Substitutions in a minibinder against a bacterial DUF1203 domain-containing protein

The binder covers a surface of the DUF1203 domain-containing protein where several strands present hydrophobic and aromatic side chains, bordered by loops rich in proline and glycine. The starting design is a helical minibinder of 66 residues. All structures and binding effects described here are inferred by computation, and none is an experimental observation.

Target sequence: MISYRFAGITADIADHVRSHLSSPQYGHPVHVERATGYGPCRVCLDTFREGEEDRILFTYQPFADPAALPSPGPIYIHRESCPRFDAPMVPPALRRLPLVLEGYGPQGSLVRQERVGAREPGGLLDELFEDARLEYAHVRNAEAGCFIARVERVFVCG

Starting binder sequence: GKEERDEALKKELSAYIDEAPKMSAEELREIVEKYEKLVKDAPKEVKAEVQVLKKYAKAAEKGIEF

Backbone model:
Amino acid sequence: MISYRFAGITADIADHVRSHLSSPQYGHPVHVERATGYGPCRVCLDTFREGEEDRILFTYQPFADPAALPSPGPIYIHRESCPRFDAPMVPPALRRLPLVLEGYGPQGSLVRQERVGAREPGGLLDELFEDARLEYAHVRNAEAGCFIARVERVFVCG
Amino acid sequence: GKEERDEALKKELSAYIDEAPKMSAEELREIVEKYEKLVKDAPKEVKAEVQVLKKYAKAAEKGIEF
């Protein structure tokens, strides 16, 4: 049984970034560039087509409090509108990335941190969410440390 | 005073973050080293901007994507 749900960043944030060309949380200017690498986009959680489309780089804080720690960092989204990922599955594009999973408790405290390595990330997320202290998880790139996705715990209604 | 200084630091750091994608790892390291000392007593939101620059520096040094 799937016990988690991946979601890209919200349409409100993406629409603001695309229309105002600034970080909504920090006011930092964005950078629009032709994609030189595969990603991922933090809205659709899929890869960029190198040389064929533009992407936007901007500063983002995945926590509700912009001043929270861990610190904010740069992330990518598509320049053009793209569908937000929101599904109870690991996005296929993430399976080939070096990932770290961070499990957070009710006050936003880091409870557990796991490097995915060669393990299957969905199975590891199922194991992490057996810990009742965790409310949600973040996925980060294990090399750059930048935020990739929020993972919600899924509660099965009976 | 302190509030004016904190605002000046935030403005300077924001400008460097705007420039960061075009800067070399060496340039970014020098800026980070300077501003880490200057923001020691600053609010958390100002300190966080130095951490953003550190992420740009690491990416430039290692040739990795965000």
């Amino acid at each position: 049984m799937i016990s988690y749900r991946f979601a890209g960043i919200t349409a409100d944030i993406a629409d603001h970034v695309r229309s105002h060309l600034s970080s909504p949380q920090y006011g930092h200017p964005v950078h629009v560039e032709r994609a030189t690498g595969y990603g991922p986009c933090r809205v659709c959680l899929d890869t960029f087509r190198e040389g064929e489309e533009d992407r936007i780089l901007f500063t983002y804080q995945p926590f509700a409090d912009p001043a929270a720690l861990p610190s904010p960092g740069p992330i990518y989204i598509h320049r053009e509108s793209c569908p937000r990922f929101d599904a109870p599955m690991v996005p296929p594009a993430l399976r080939r990335l070096p990932l770290v999973l961070e499990g957070y408790g009710p006050q936003g405290s880091l409870v557990r941190q796991e490097r995915v390595g060669a393990r299957e990330p969905g199975g590891l997320l199922d194991e992490l969410f057996e810990d009742a202290r965790l409310e949600y998880a973040h996925v980060r790139n294990a090399e750059a440390g930048c935020f990739i996705a929020r993972v919600e715990r899924v509660f099965v209604c009976g | 005073g302190k509030e004016e200084r904190d605002e000046a630091l935030k403005k300077e750091l924001s400008a460097y973050i705007d420039e960061a994608p075009k800067m070399s790892a060496e340039e970014l390291r020098e800026i980070v080293e300077k501003y880490e000392k200057l923001v020691k007593d600053a609010p958390k939101e100002v300190k966080a901007e130095v951490q953003v620059l550190k992420k740009y520096a690491k990416a430039a040094e290692k040739g990795i994507e965000f």

In the starting model, binder helix 1 lies against target H28, P29 and H31. Helix 3 crosses target L57, T59 and the stretch from S71 to P74, and the binder's C-terminal loop reaches target G37, R42, R55 and Y76. Each variant is built on the current lead, initially the starting design, and is compared with it.

Variant 1. The K40E variant is predicted to bind the target about as well as the current lead. Binder position 40 lies in a loop, where neither lysine nor glutamate makes a lasting contact with the target. Reversing a charge away from the interface appears to matter little, and the substitution is not kept.

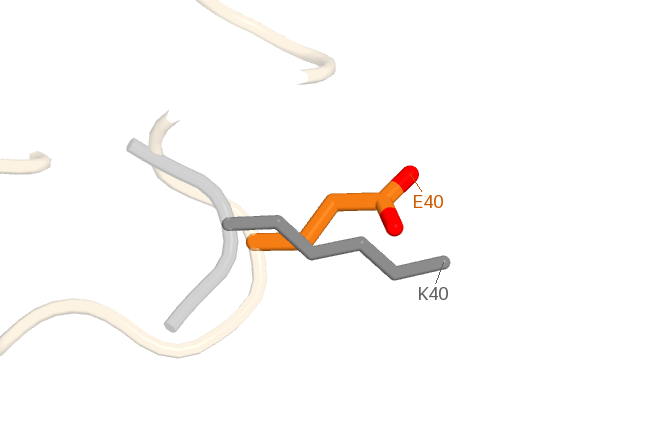
K40E, with no target residue near enough to draw; close-ups show the old side chain in gray, the new one in orange and target residues in blue. Only one of the repeated predictions is pictured each time, with dashes for its possible hydrogen bonds; the text counts only contacts that most of the models share.

Variant 2. I17H on the binder leaves predicted binding level with the current lead. In helix 1, histidine rests against target H28 as isoleucine does, so a polar ring seems able to replace the aliphatic side chain here. The hydrogen bond from the backbone of binder D18 to target H31 disappears without evident cost. The lead is unchanged.

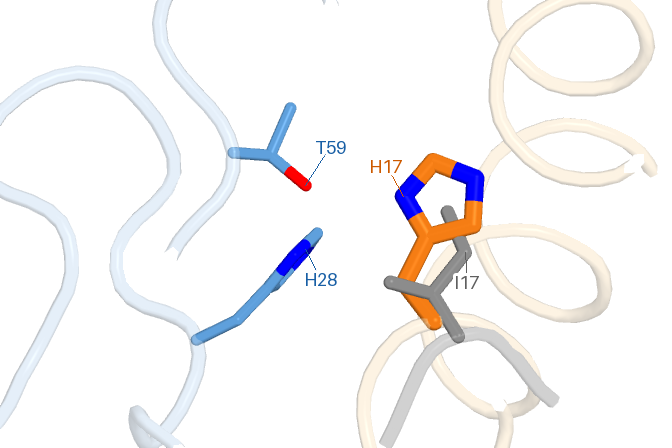
I17H beside target H28 and T59.

Variant 3. With Y56K and F66H together, predicted affinity for the target falls sharply. In the lead, Y56 of helix 3 lies on target L57 and P74, while F66 at the binder's tip contacts those same residues along with Y76 and C146. The variant has no reliably modelled placement on the target. Bringing charged or polar groups onto this largely nonpolar patch is a plausible cause, but the two effects cannot be separated. Both substitutions are discarded.

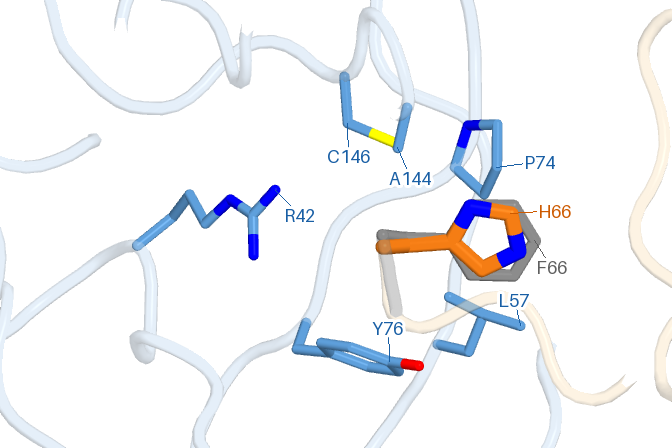
F66H among target R42, L57, P74, Y76, A144 and C146.

Variant 4. Combining P21K and Y56R gives a much worse binder in the prediction. The pair removes the helix 1 proline that sits against target H31 and the tyrosine that covers target L57 and P74, and the binding geometry becomes uncertain. As in variant 3, a positive charge replaces Y56, which suggests that this site resists burying one. Each of those variants carries a second substitution, however, so the inference is tentative. Neither change is retained.

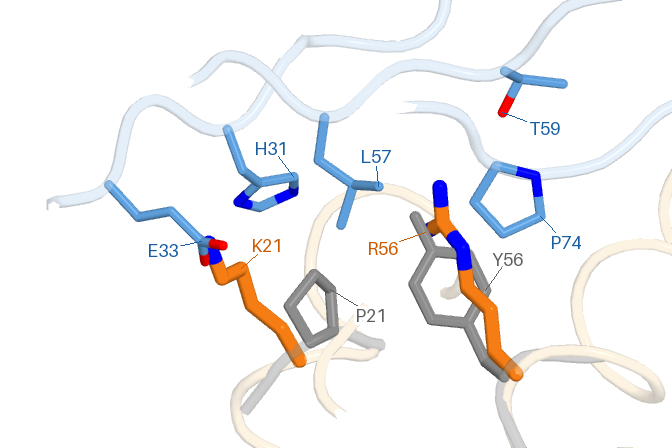
Y56R and P21K, overlaid on the lead's pose, with target H31, E33, L57, T59 and P74.

Variant 5. Set against the current lead, the E65M and F66I variant is predicted to be an equivalent binder. E65, in the terminal loop, forms a salt bridge with target R55 and a hydrogen bond to the backbone of target G37; methionine gives these up and only grazes target Y38, G39 and N141. Isoleucine loses the phenylalanine's packing but keeps the backbone hydrogen bond to target R42.

Elsewhere, binder P21 gains contact with target L57 and binder Y56 gains a hydrogen bond to target T59, while binder D18, Q51 and V52 lose contacts with target H31, S71 and T59, respectively. The gains may offset the losses. The lead stays as it is.

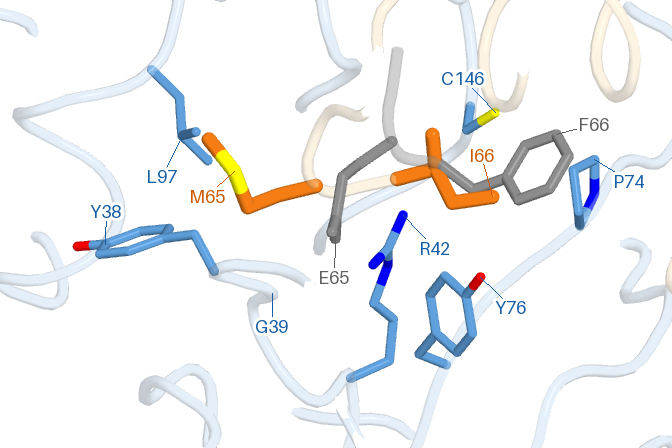
F66I and E65M with target Y38, G39, R42, P74, Y76 and C146.

Variant 6. The K58R and F66P variant is expected to be on par with the current lead. In helix 3, K58 donates a hydrogen bond to the backbone of target E143, whereas arginine leans on target A144. Proline at binder position 66 retains the backbone bond to target R42 and the packing on Y76 and C146, but falls short of L57 and P74. Binder Y56, D18, Q51 and V52 shift their contacts as in variant 5. An aromatic ring thus seems dispensable at the tip, although the pair offers no advantage and is not adopted.

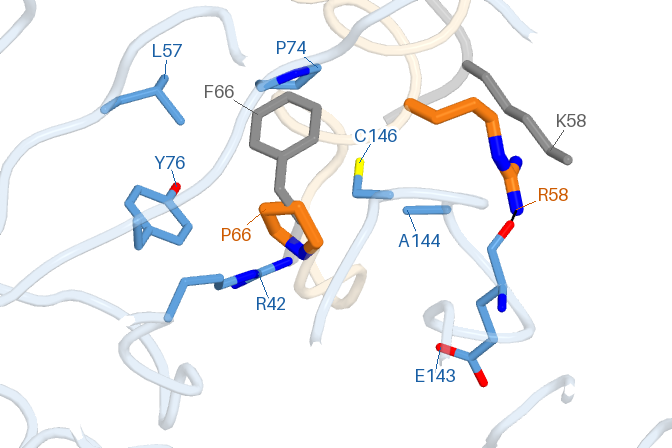
F66P and K58R with target R42, L57, P74, Y76, E143, A144 and C146.

Variant 7. The F66D variant is predicted to bind less avidly than the current lead. Aspartate replaces the ring that covers target L57, P74, Y76 and C146, and no dependable pose results. Since isoleucine and proline are accommodated in paired substitutions, the likely problem is the cost of stripping water from a carboxylate on a nonpolar surface. F66 stays.

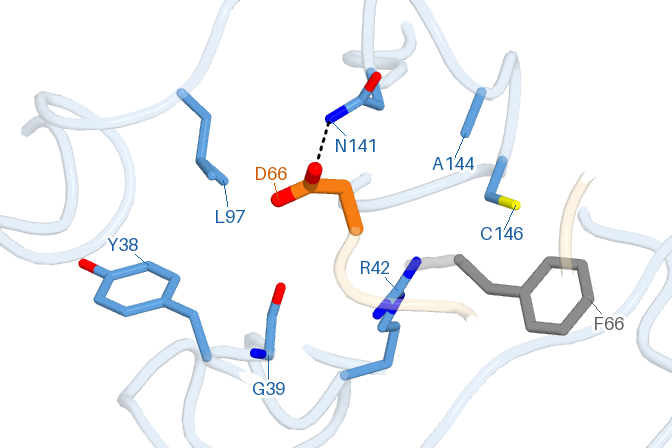
F66D near target Y38, G39, R42, L97, N141, A144 and C146.

Variant 8. P21S on the binder lowers predicted binding relative to the current lead. Proline offers a compact, nonpolar ring to target H31 and restricts the local backbone. Serine does neither, and the model no longer settles on a clear placement. Lost packing or lost rigidity could account for this, and either would also apply to the lysine in variant 4. P21 is retained.

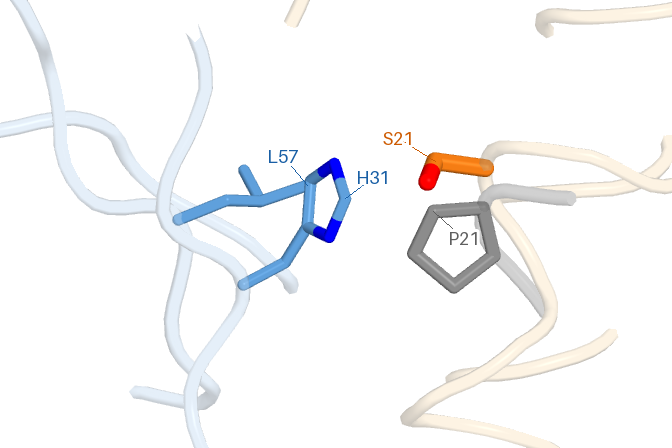
P21S beside target H31 and L57.

Variant 9. With E65Q, computed affinity for the target decreases. Glutamine preserves the length of glutamate but lacks the charge that pairs with target R55, and the variant's position on the target is poorly defined. The missing salt bridge may contribute, but it cannot be the whole explanation, because methionine also lacks it and is tolerated alongside F66I. The substitution is dropped.

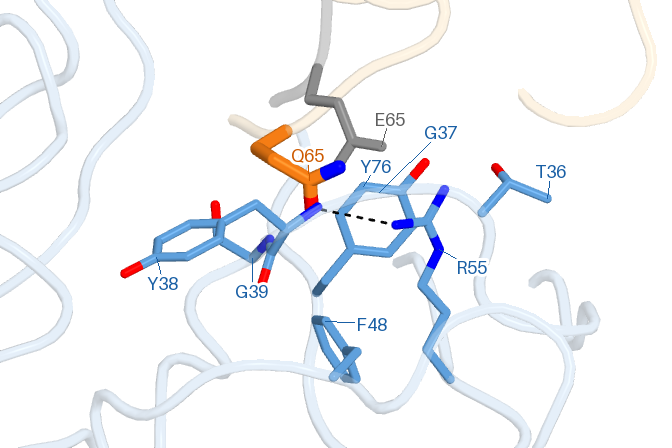
E65Q with target T36, G37, Y38, G39, R55 and Y76.

Variant 10. K44Q produces no appreciable change in predicted binding. The lysine in helix 3 only brushes target A67, and glutamine makes similarly slight contact with A67 and L69. The positive charge seems to add little at this edge of the interface, and the lead is unchanged.

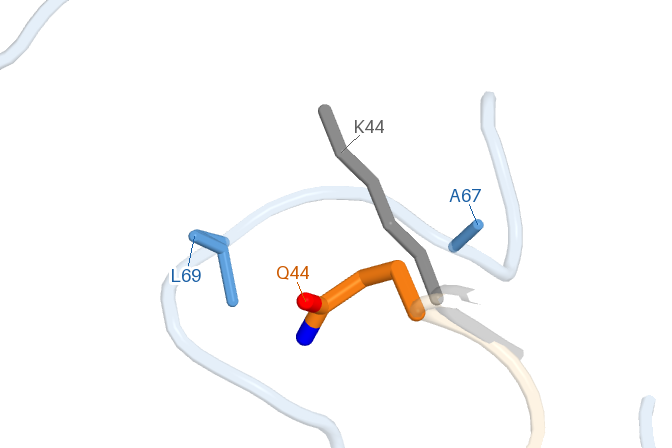
K44Q beside target A67 and L69.

Variant 11. The E65D variant is modelled as a weaker binder than the current lead. Aspartate keeps the negative charge on a side chain one methylene shorter, yet the complex cannot be placed with confidence. In this design, the shorter reach may make it harder to engage target R55 and the G37 backbone together, though there are no reliable contacts to confirm this. E65 stays.

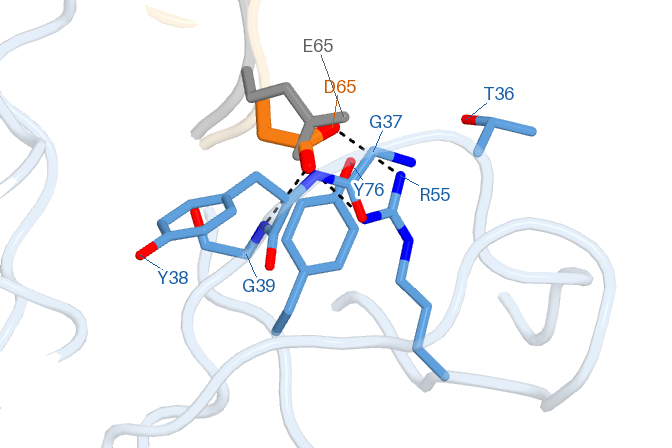
E65D with target T36, G37, Y38, G39, R55 and Y76.

Variant 12. The D18T variant is predicted to bind far more tightly than the current lead. In helix 1, threonine keeps the aspartate's contact with target P29 but loses the backbone hydrogen bond to H31. Farther away, binder E65 gains a hydrogen bond to target T36, and binder K55 moves against target G73 and away from the like charge of R140. A neutral, partly nonpolar side chain may suit the proline ring better than a carboxylate does, although these modest contact changes do not fully explain the size of the gain. D18T is carried forward in the new lead.

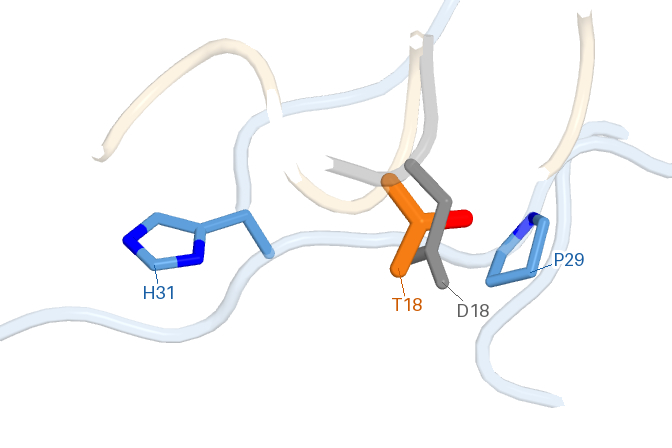
D18T beside target P29 and H31.

Variant 13. E65D, now added to the lead containing T18, is expected to bind about as well as that lead. Aspartate keeps the salt bridge with target R55 and the packing on Y76. It trades the glutamate's hydrogen bonds to target T36 and G37 for others to Y38, G39, Y76 and N141. The contrast with variant 11 shows that a substitution's predicted effect can depend on the rest of the binder; a better-seated complex may let the loop adjust. With no gain, E65 is kept.

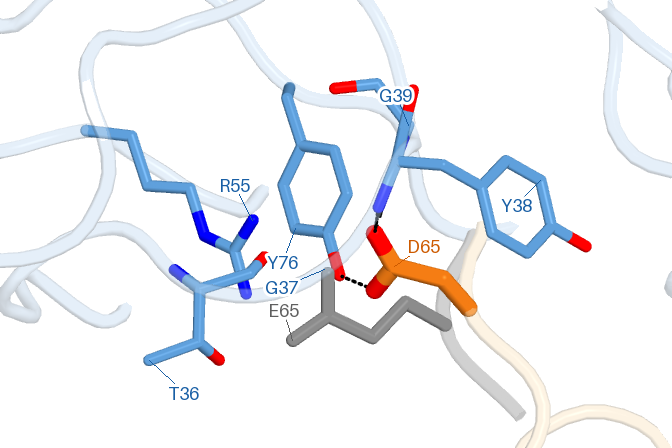
E65D in the T18 design, with target T36, G37, Y38, G39, R55 and Y76.

Variant 14. E45L on the binder raises predicted binding above that of the current lead. The glutamate in helix 3 has no persistent target partner, whereas leucine lies against target Y26 and target P66. Covering these rings with a hydrophobic side chain probably extends the interface. The gain comes even though binder K44 leaves target A67, and binder K55 leaves target G73 and again approaches R140. E45L joins D18T in the lead.

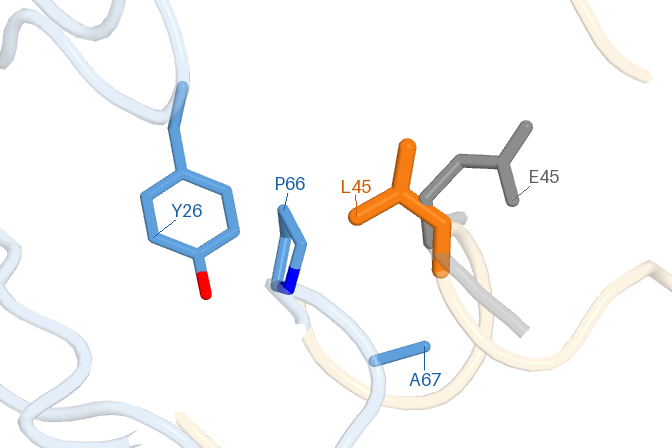
E45L with target Y26, P66 and A67.

Variant 15. With V52Y, predicted affinity for the target drops steeply. Valine in helix 3 fits against target T59 and P72, near the middle of the interface, and the tyrosine variant yields no credible binding arrangement. The much larger ring probably lacks room and keeps the helix from seating. V52 is retained.

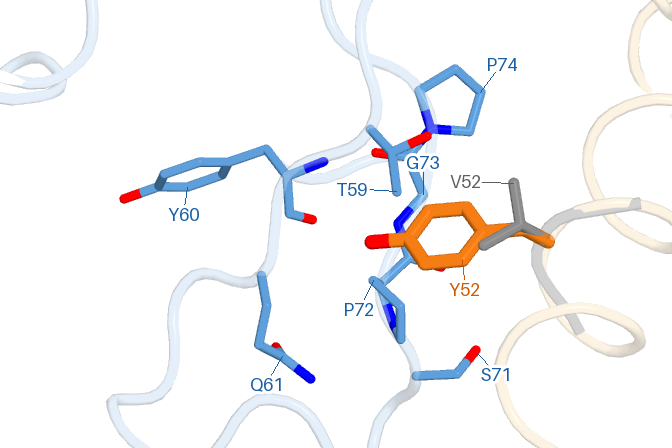
V52Y, overlaid on the lead's pose, with target T59, Y60, Q61, S71, P72, G73 and P74.

Variant 16. I64V with F66P gives a far better binder in the prediction. In the terminal loop, valine keeps the isoleucine's contact with target E143 but not with A144. Proline covers target L57, P74, Y76 and C146 as phenylalanine does, and adds a backbone hydrogen bond to R42 that the current lead lacks. Binder P21 also reaches target L57, and binder K44 meets A67 and L69, while binder T18, A48 and Q51 lose their contacts with target P29, P72 and S71, respectively.

Proline may hold the tip in a favorable shape. However, F66P brings no net gain in variant 6, with a different partner and an earlier lead, and I64V is never tested alone, so the improvement belongs to the pair. Both are carried forward.

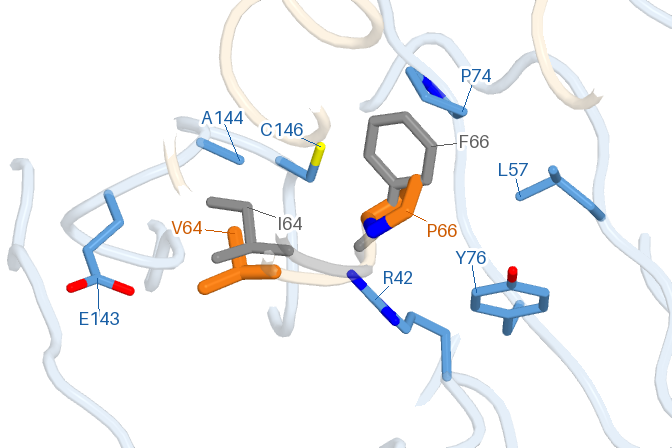
F66P and I64V with target R42, L57, P74, Y76, E143, A144 and C146.

Variant 17. Compared with the current lead, K55L is expected to be a weaker binder. The helix 3 lysine donates hydrogen bonds to the backbone of target P70 and P72 and lies along P72, P74, G145 and C146. Leucine keeps only the P74 contact; binder K44 also loses target L69, and binder V64 loses target E143. The lysine's reach and hydrogen bonds appear to outweigh any repulsion from nearby target R140, and K55 stays.

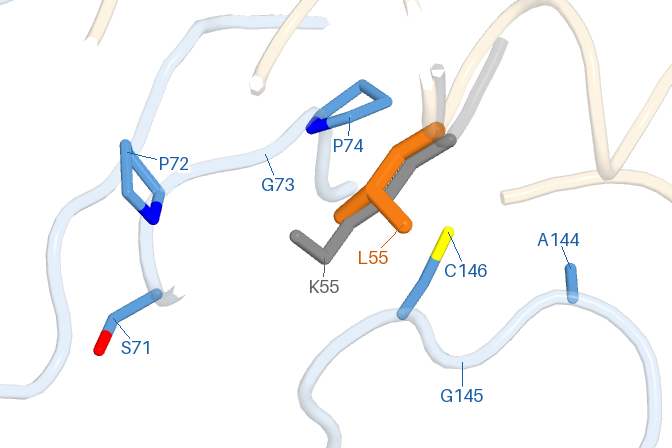
K55L with target S71, P72, G73, P74, A144, G145 and C146.

The best design overall is variant 16, which carries D18T, E45L, I64V and F66P. Its interface is modelled with confidence, and it is predicted to bind far better than the starting design.

Final binder sequence: GKEERDEALKKELSAYITEAPKMSAEELREIVEKYEKLVKDAPKLVKAEVQVLKKYAKAAEKGVEP

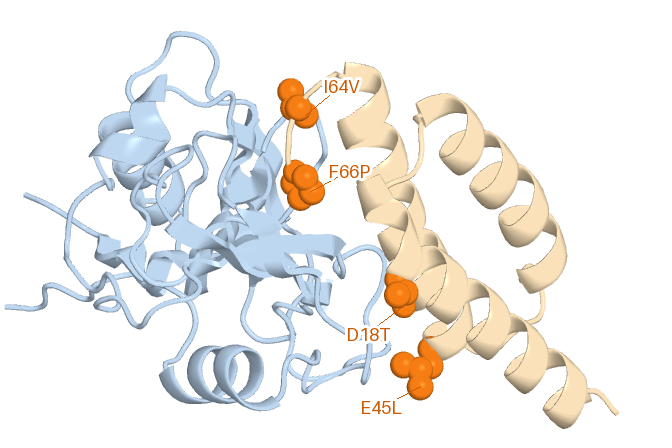
The final complex, with the target in pale blue, the binder in pale orange and the side chains that differ from the start as orange spheres.

For this target, the predictions favor nonpolar cover over the patch formed by L57, P74, Y76 and C146, supplied by binder Y56 and P66. The latter, best paired with V64, also bonds through its backbone to target R42. Along helix 3, they favor a compact valine at binder position 52 against target T59 and P72, a lysine at 55 that reaches the backbone of target P70 and P72, and a leucine at 45, which in the final model lies on target P66 and A67. In helix 1, threonine is preferred to aspartate at position 18, and proline at 21 suits target H31 and L57. Glutamate at binder position 65 pairs with target R55, with aspartate an equal alternative in the T18 design tested.

The predictions argue against a bulky ring at binder position 52, leucine at 55, serine at 21, glutamine at 65 and a carboxylate at 66. Evidence from paired substitutions also cautions against a positive charge at 56. The changes tried at binder positions 17, 40 and 44 have little computed effect, so these sites appear to allow more freedom.